# A nanobody against a wheat pentacotripeptide-repeat protein

The binder covered a largely helical surface of the target, with a hydrophobic patch at one end and a stretch rich in acidic side chains at the other. The target was the pentacotripeptide-repeat region of a PRORP domain-containing protein from wheat (Triticum aestivum). All structures and binding effects described here came from computation, and none from measurement.

Target sequence: MMEHNGLTPDEQSYTVLTGALCKAGRREEAYSFLVRKGVPLTKIQYTTLIDGFSKAGNSDIAAALIESMVSEGCTPDKYTYSVLLHALCKQKKLREAFPILDQMTQRGIKCTTVAYTTLMNEMLREGKEDRAKRMFDEMVS

Starting nanobody: EVQLVESGGGLVQTGDSLRLSCAASGSTFDYGNFAWFRQAPGKQRELVARVGPFGVTKYADFAKVRFTISRDTAKQTVYLQMSSLRPEDTAVYYCAVGYYLQEYWGQGTQVTVSS

The two are predicted to dock like this:
Amino acid sequence: MMEHNGLTPDEQSYTVLTGALCKAGRREEAYSFLVRKGVPLTKIQYTTLIDGFSKAGNSDIAAALIESMVSEGCTPDKYTYSVLLHALCKQKKLREAFPILDQMTQRGIKCTTVAYTTLMNEMLREGKEDRAKRMFDEMVS
Amino acid sequence: EVQLVESGGGLVQTGDSLRLSCAASGSTFDYGNFAWFRQAPGKQRELVARVGPFGVTKYADFAKVRFTISRDTAKQTVYLQMSSLRPEDTAVYYCAVGYYLQEYWGQGTQVTVSS
């Protein structure tokens, strides 16, 4: 006879459902689901939420979540930063992108080529040629 | 843009309780990591407590037993419940939140605890 005390949600279960909810466009439910966890989120769980909100155009929320991630001692990776930067560019929020790019530079993390190209294009559209030139130099170095 | 307004400070006696409020505006309230800091005259500003969006709290050692940080999403407000107040708790109390890797501060509310 196999007896179980019932399954408790584990980190894998939280991660799988969070990902599924974000893919279904239900990122606020994914957020609420993780709030019930009551303990710190893993790097993967943070990144999944940040990706979901970023791709939905909720860059303010994604930025707030990356702040929480950092303040809890969970280090964002190149992918997490790049997804947020891309979303900010799509929303024409270059002013908000610069502090994030500066942090990546201080941490020795390079953006993806796509993120660099997107940022440079937006800087040129806004007449910020010197900044775009600096970014190109950083990309090829 | 985030705006923070503290309230609830005042003059109280040793042993009293006091609840500080931090009203926050902005669509990112639910997802923010909020903190209370304090600065006594002649001292450096120090962390009192913080609360993240997922319910994780952190307290300075002096606050662990006597203070409770909480957040009310419906009112977009963060609270600091202080009990068993002592003269050494006299300080300006500041609310803070992180936004785009910058920290935003309120103007502060004075708490004065007399003997």

Numbering runs sequentially along each chain and follows no antibody scheme. Both chains began with a tyrosine at position 31. Mutations always refer to the binder, and each mutant was made from the running best and compared with it.

## The CDR1 and CDR3 contacts

The first mutant was Y31F/R50E. Binder Y31, in CDR1, lay against target Y31, F53 and I61, while R50 in CDR2 grazed target S71. The predicted consequence for complex formation was a loss. No reliable pose emerged. The reversed charge may have suited the acidic surface poorly, but its effect could not be separated from that of the missing hydroxyl.

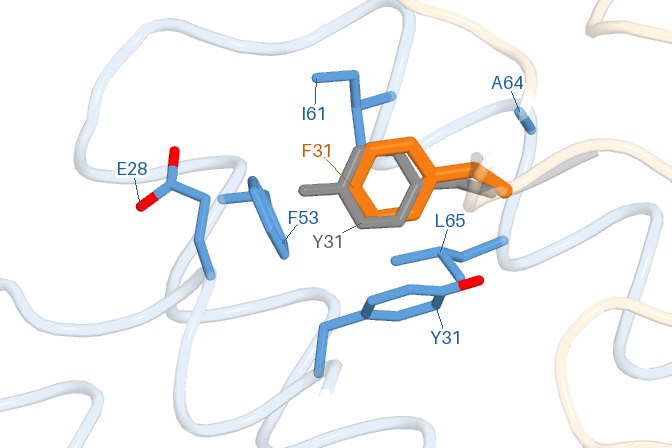
Y31F near target Y31, F53 and I61, with the old side chain in gray, the new one in orange and target residues in blue. Here and below, any dashes link polar atoms that lie close in one sampled model; the text goes by what most predictions agree on, which may be fewer bonds.

Y31F/Y100S paired the same CDR1 mutation with one in CDR3, where Y100 hydrogen-bonded to target D60 and rested against A63, L88 and E96. The pair likely disfavored complex formation, and the binder's placement became uncertain. Serine keeps a hydroxyl but is probably too short to cover what the ring covered.

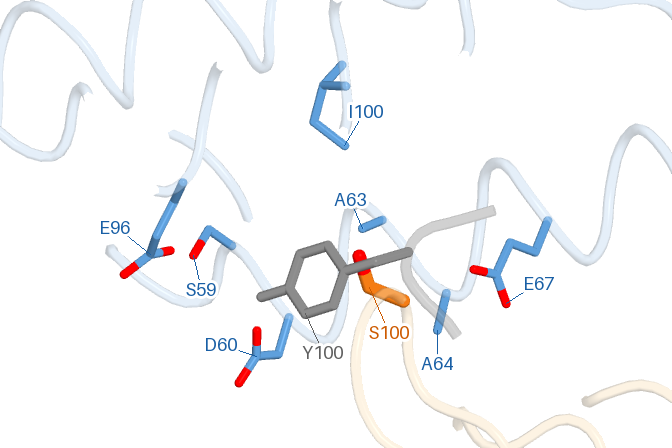
Y100S with target D60, A63 and E96.

Y100Q replaced that same ring, and its bond to target D60, with a flexible amide. Introducing it was predicted to lower binding, and no dependable complex formed. Because this mutation stood alone, it suggested that hydrogen-bonding ability was not enough at position 100 and that a broad, flat side chain mattered.

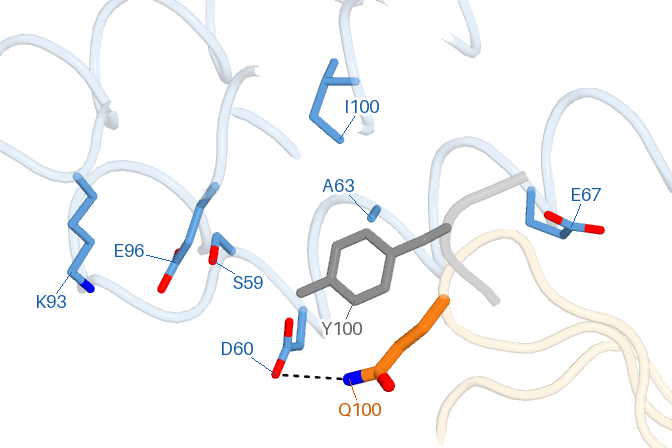
Y100Q with target D60, A63 and E96.

L101I altered the next CDR3 residue, which touched target E67, I100 and Q103 and bonded to E67 through its backbone. The computed result was a loss, with no well-defined pose. Isoleucine is as large and as hydrophobic as leucine, so shape was the likely cause: branching next to the backbone may have fitted this site poorly.

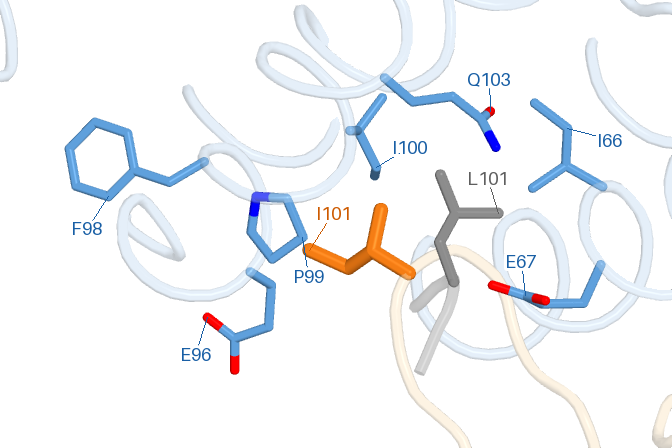
L101I, overlaid on the earlier design's pose, with target E67, I100 and Q103.

## CDR2 and the loops on either side

Y31E/F54I/Y100F changed an aromatic residue in each loop. Besides the two tyrosines, it replaced F54 of CDR2, which sat among target Y31, L34, V35, L41, Y46, L49 and L65. The combination likely disfavored complex formation strongly. Without a trustworthy pose, the new charge, the smaller hydrophobe and the lost hydroxyl all remained possible causes.

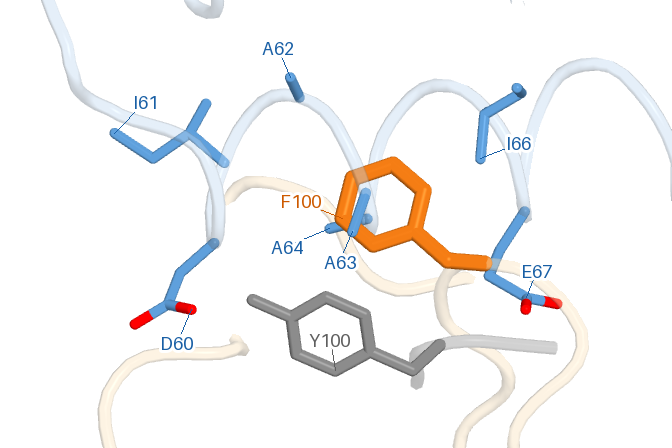
Y100F, overlaid on the earlier design's pose, with target D60, A63 and E67.

Y31F/F54M changed the two binder residues that shared contact with target Y31. Introducing it was predicted to lower binding sharply, and the model could not place the binder with confidence. Flexible methionine may have filled the hydrophobic patch less well than a rigid ring, although Y31F could also have contributed.

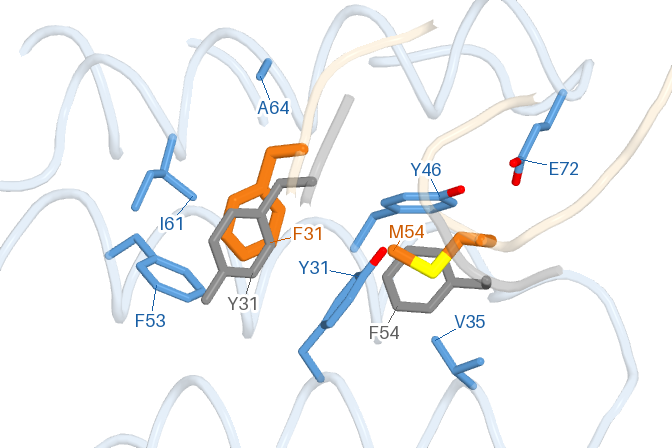
Y31F/F54M with target Y31, V35, Y46, F53 and I61.

F54L/Y100T swapped the ring in the hydrophobic patch and the ring beside target D60 for smaller side chains. The predicted consequence was a large loss, again without a settled pose. Shrinking both ends of the interface at once plausibly left too little buried surface.

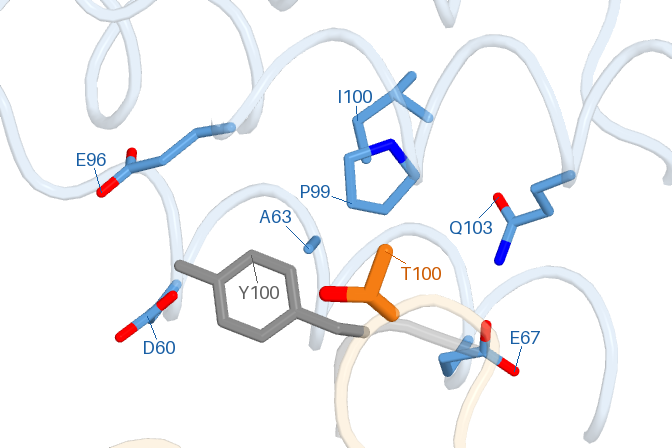
Y100T with target D60, A63 and E96.

D30R/Y31L/L101N changed binder D30, which made a backbone hydrogen bond with target Y31, along with the tyrosine against target I61 and the leucine against target I100. It likely disfavored complex formation by a wide margin. No credible pose was available to explain this, though asparagine would be a poor stand-in for leucine's hydrophobic contact.

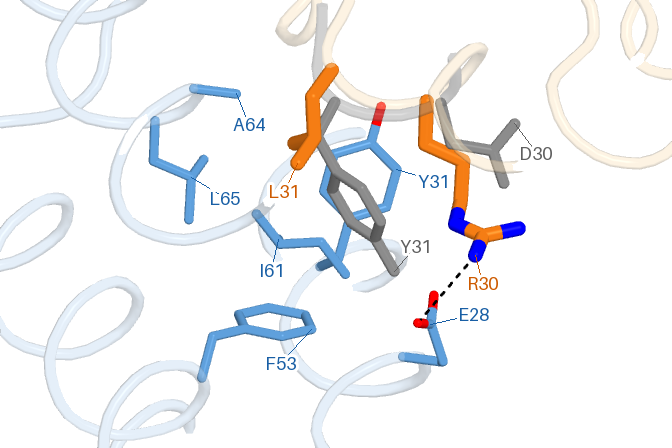
D30R/Y31L with target E28, Y31, F53 and I61.

V56I/Y100W enlarged V56 in CDR2, which touched target P40, and the CDR3 tyrosine bonded to target D60. Introducing it was predicted to raise binding greatly, and it became the running best. Binder I56 now met target Y31 and V35, while W100 lay across target S59, D60, A63 and E96 without the old hydrogen bond. Binder R50 gained a salt bridge to target E72 and firmer contact with S71, and binder F54 traded target L65 for E28. Better hydrophobic coverage may explain the gain, but neither mutation could be credited alone.

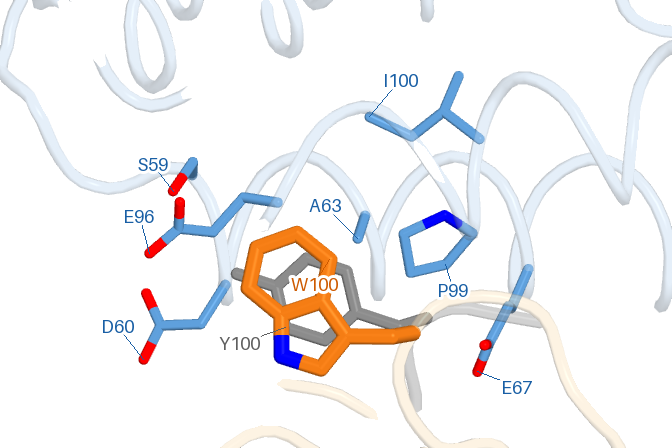
Y100W with target S59, D60, A63 and E96.

## Around position 101 of CDR3

L101H/Q102L came next. In the running best, L101 nestled among target A63, I66, E67, I100 and Q103, with backbone bonds to E67 and Q103, while binder Q102 only brushed target E67 and P99. The computed effect was a large loss, and the pose was unreliable. A polar ring in leucine's close-fitting site seemed the likelier cause, since Q102 had little contact to lose.

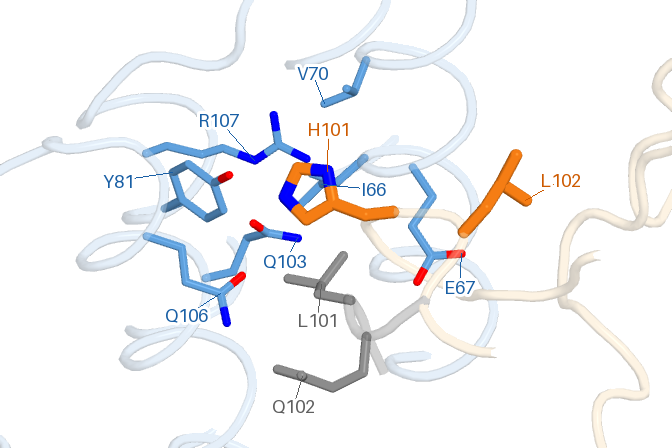
L101H/Q102L, overlaid on the earlier design's pose, with target I66, E67 and Q103.

Y31E/W100E/L101I replaced the CDR1 tyrosine, by then touching just target I61, the tryptophan over target D60 and E96, and the leucine beside it. This likely disfavored complex formation severely, and no convincing pose remained. The new carboxylates may have been repelled by the acidic surface, and L101I had already fared poorly alone.

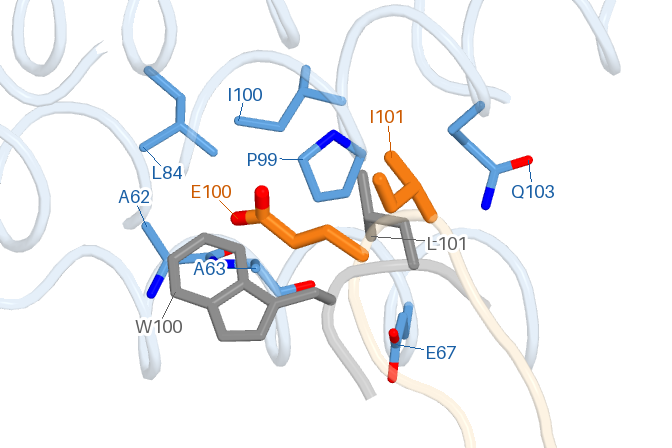
W100E/L101I, overlaid on the earlier design's pose, with target A63, E67, I100 and Q103.

Y31N/I56V/L101V shortened the side chains touching target I61, target Y31 and V35, and target I66 and I100, respectively. Introducing it was predicted to lower binding steeply. The binder had no secure placement, perhaps because hydrophobic contact was trimmed in all three loops together.

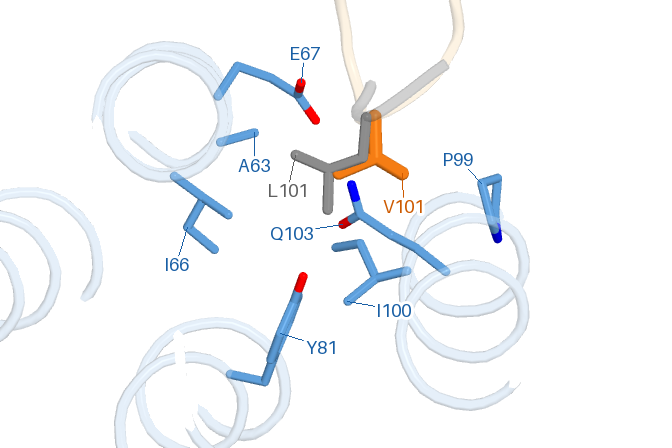
L101V with target A63, I66, E67 and I100.

N33D/L101D/Q102Y changed the CDR3 leucine, its lightly engaged neighbor, and N33 in CDR1, which hydrogen-bonded to target S68 and the backbone of target A64. The predicted consequence was a large loss, with the pose left uncertain. Both aspartates would lie near target E67, making repulsion plausible, and D33 could no longer donate a side-chain hydrogen bond.

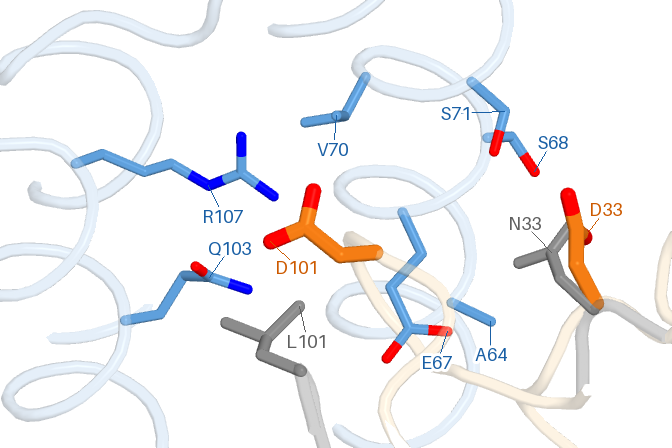
N33D/L101D, overlaid on the earlier design's pose, with target A64, E67, S68 and Q103.

## The face around target D60 and E67

Y31N, made alone, replaced the binder tyrosine resting on target I61. It likely favored complex formation and was carried into the running best. N31 kept the I61 contact and added a hydrogen bond to target D60. Binder R50 now hydrogen-bonded to target S71, and binder P53 reached target I61. A small, neutral donor apparently suited this acidic edge, which implied that the earlier Y31N/I56V/L101V loss involved the valines.

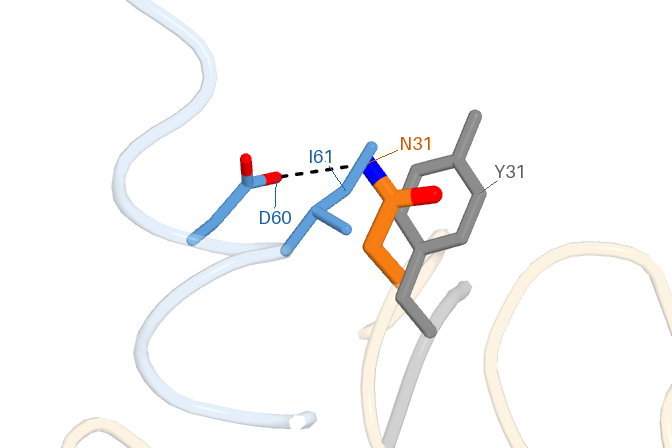
Y31N with target D60 and I61.

G32H/G98N/W100Y added side chains at G32, which had no steady contact, and G98, which skimmed target E67. It also restored tyrosine where W100 touched target S59, D60, A63, L88 and E96. Introducing the set was predicted to raise binding, and it became the running best. Y100 covered the same residues as tryptophan, N98 settled against target E67, and H32 just reached target D60. Binder Y99 gained a hydrogen bond to target E96, and binder N33 pressed against target A64. These added contacts may account for the gain, though no mutation was isolated.

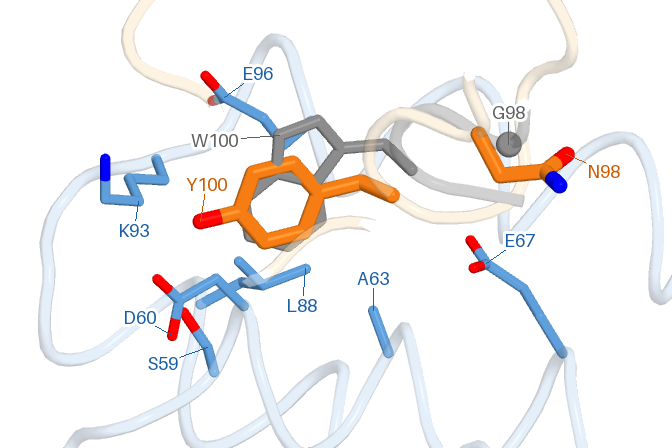
G98N/W100Y with target D60, A63, E67, L88 and E96.

Y100W/L101V/Q102T changed consecutive CDR3 residues: the ring over target D60, the leucine against target A63, I66, E67, Y81 and I100, and the glutamine on target P99. The computed result was a loss. W100 kept the tyrosine's contacts, but V101 lost target A63, I66 and Y81 and the backbone bond to E67, while picking up P99. T102 barely reached target P99, and binder Y99 let go of target E96. Valine's shorter reach was the most plausible cause.

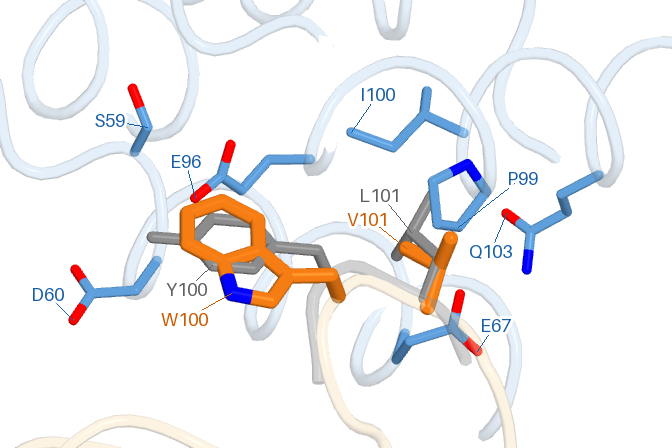
Y100W/L101V with target D60, E67, E96, P99 and I100.

## CDR1 and the tip of CDR2

N31R/F54P replaced the asparagine bonded to target D60 and the phenylalanine that by then touched target E28, Y31, F53 and I61. It likely disfavored complex formation. R31 formed a salt bridge with target D60, and binder Y100 bonded to target K93. However, P54 retained only target Y31, and binder P53 lost target I61. The new polar contacts apparently did not make up for the lost packing.

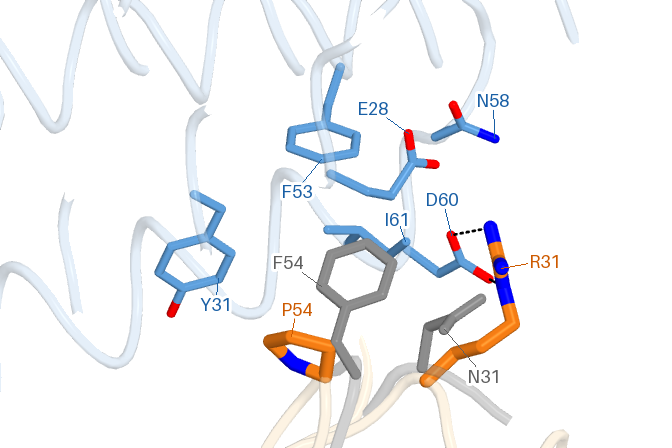
N31R/F54P with target E28, Y31, F53, D60 and I61.

N31D/F54Y/Y99K changed the same two positions along with Y99, which hydrogen-bonded to target E96. Introducing it was predicted to lower binding drastically. The pose shifted, none of the new residues held a steady contact, and binder L101 lost target A63 and Y81. Repulsion between binder D31 and target D60 may have contributed, as may a hydroxyl added to the hydrophobic patch.

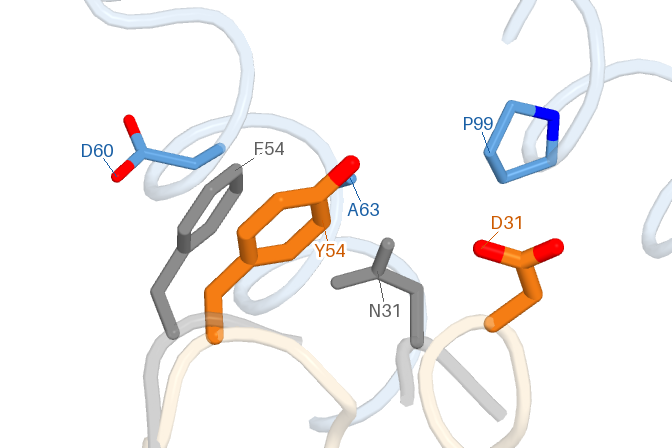
N31D/F54Y, with the old binder overlaid on the new pose, and target D60, A63 and P99.

## What the target wants from a binder

The best design overall carried Y31N/G32H/V56I/G98N, with position 100 back at tyrosine. It had a confidently modelled interface and was predicted to bind far better than the start.

Final nanobody: EVQLVESGGGLVQTGDSLRLSCAASGSTFDNHNFAWFRQAPGKQRELVARVGPFGITKYADFAKVRFTISRDTAKQTVYLQMSSLRPEDTAVYYCAVNYYLQEYWGQGTQVTVSS

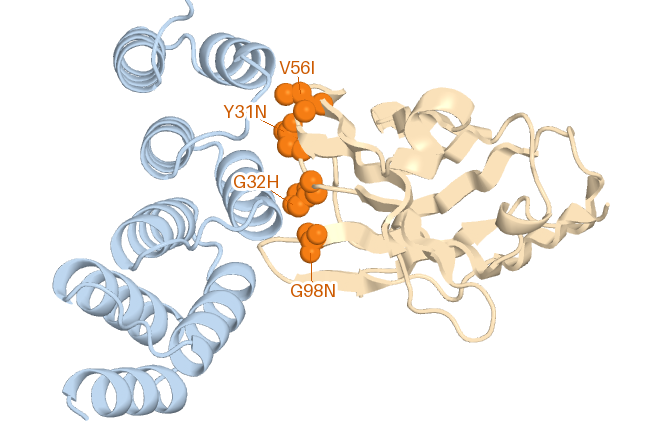
The whole final complex, with the target in pale blue, the binder in pale orange and side chains that differ from the start as orange spheres.

The predictions favored hydrophobic contacts at both ends of the interface. In CDR2, these were F54 against target E28, Y31, F53 and I61, and I56 against target Y31 and V35. In CDR3, they were tyrosine or tryptophan at position 100, over target D60, A63 and E96, and leucine at position 101, among target A63, I66, Y81 and I100, with backbone bonds to E67 and Q103.

Along the acidic stretch, the models favored neutral polar side chains: binder N31 at target D60, N33 and N98 at target E67, and Y99 at target E96. Only N31 had the support of a single mutation.

The predictions argued against a small or flexible residue at binder position 100, branching next to the backbone at 101, replacing F54, and adding acidic side chains. Y100Q and L101I were unfavorable on their own, while the other cautions rested on combined mutations and were less certain.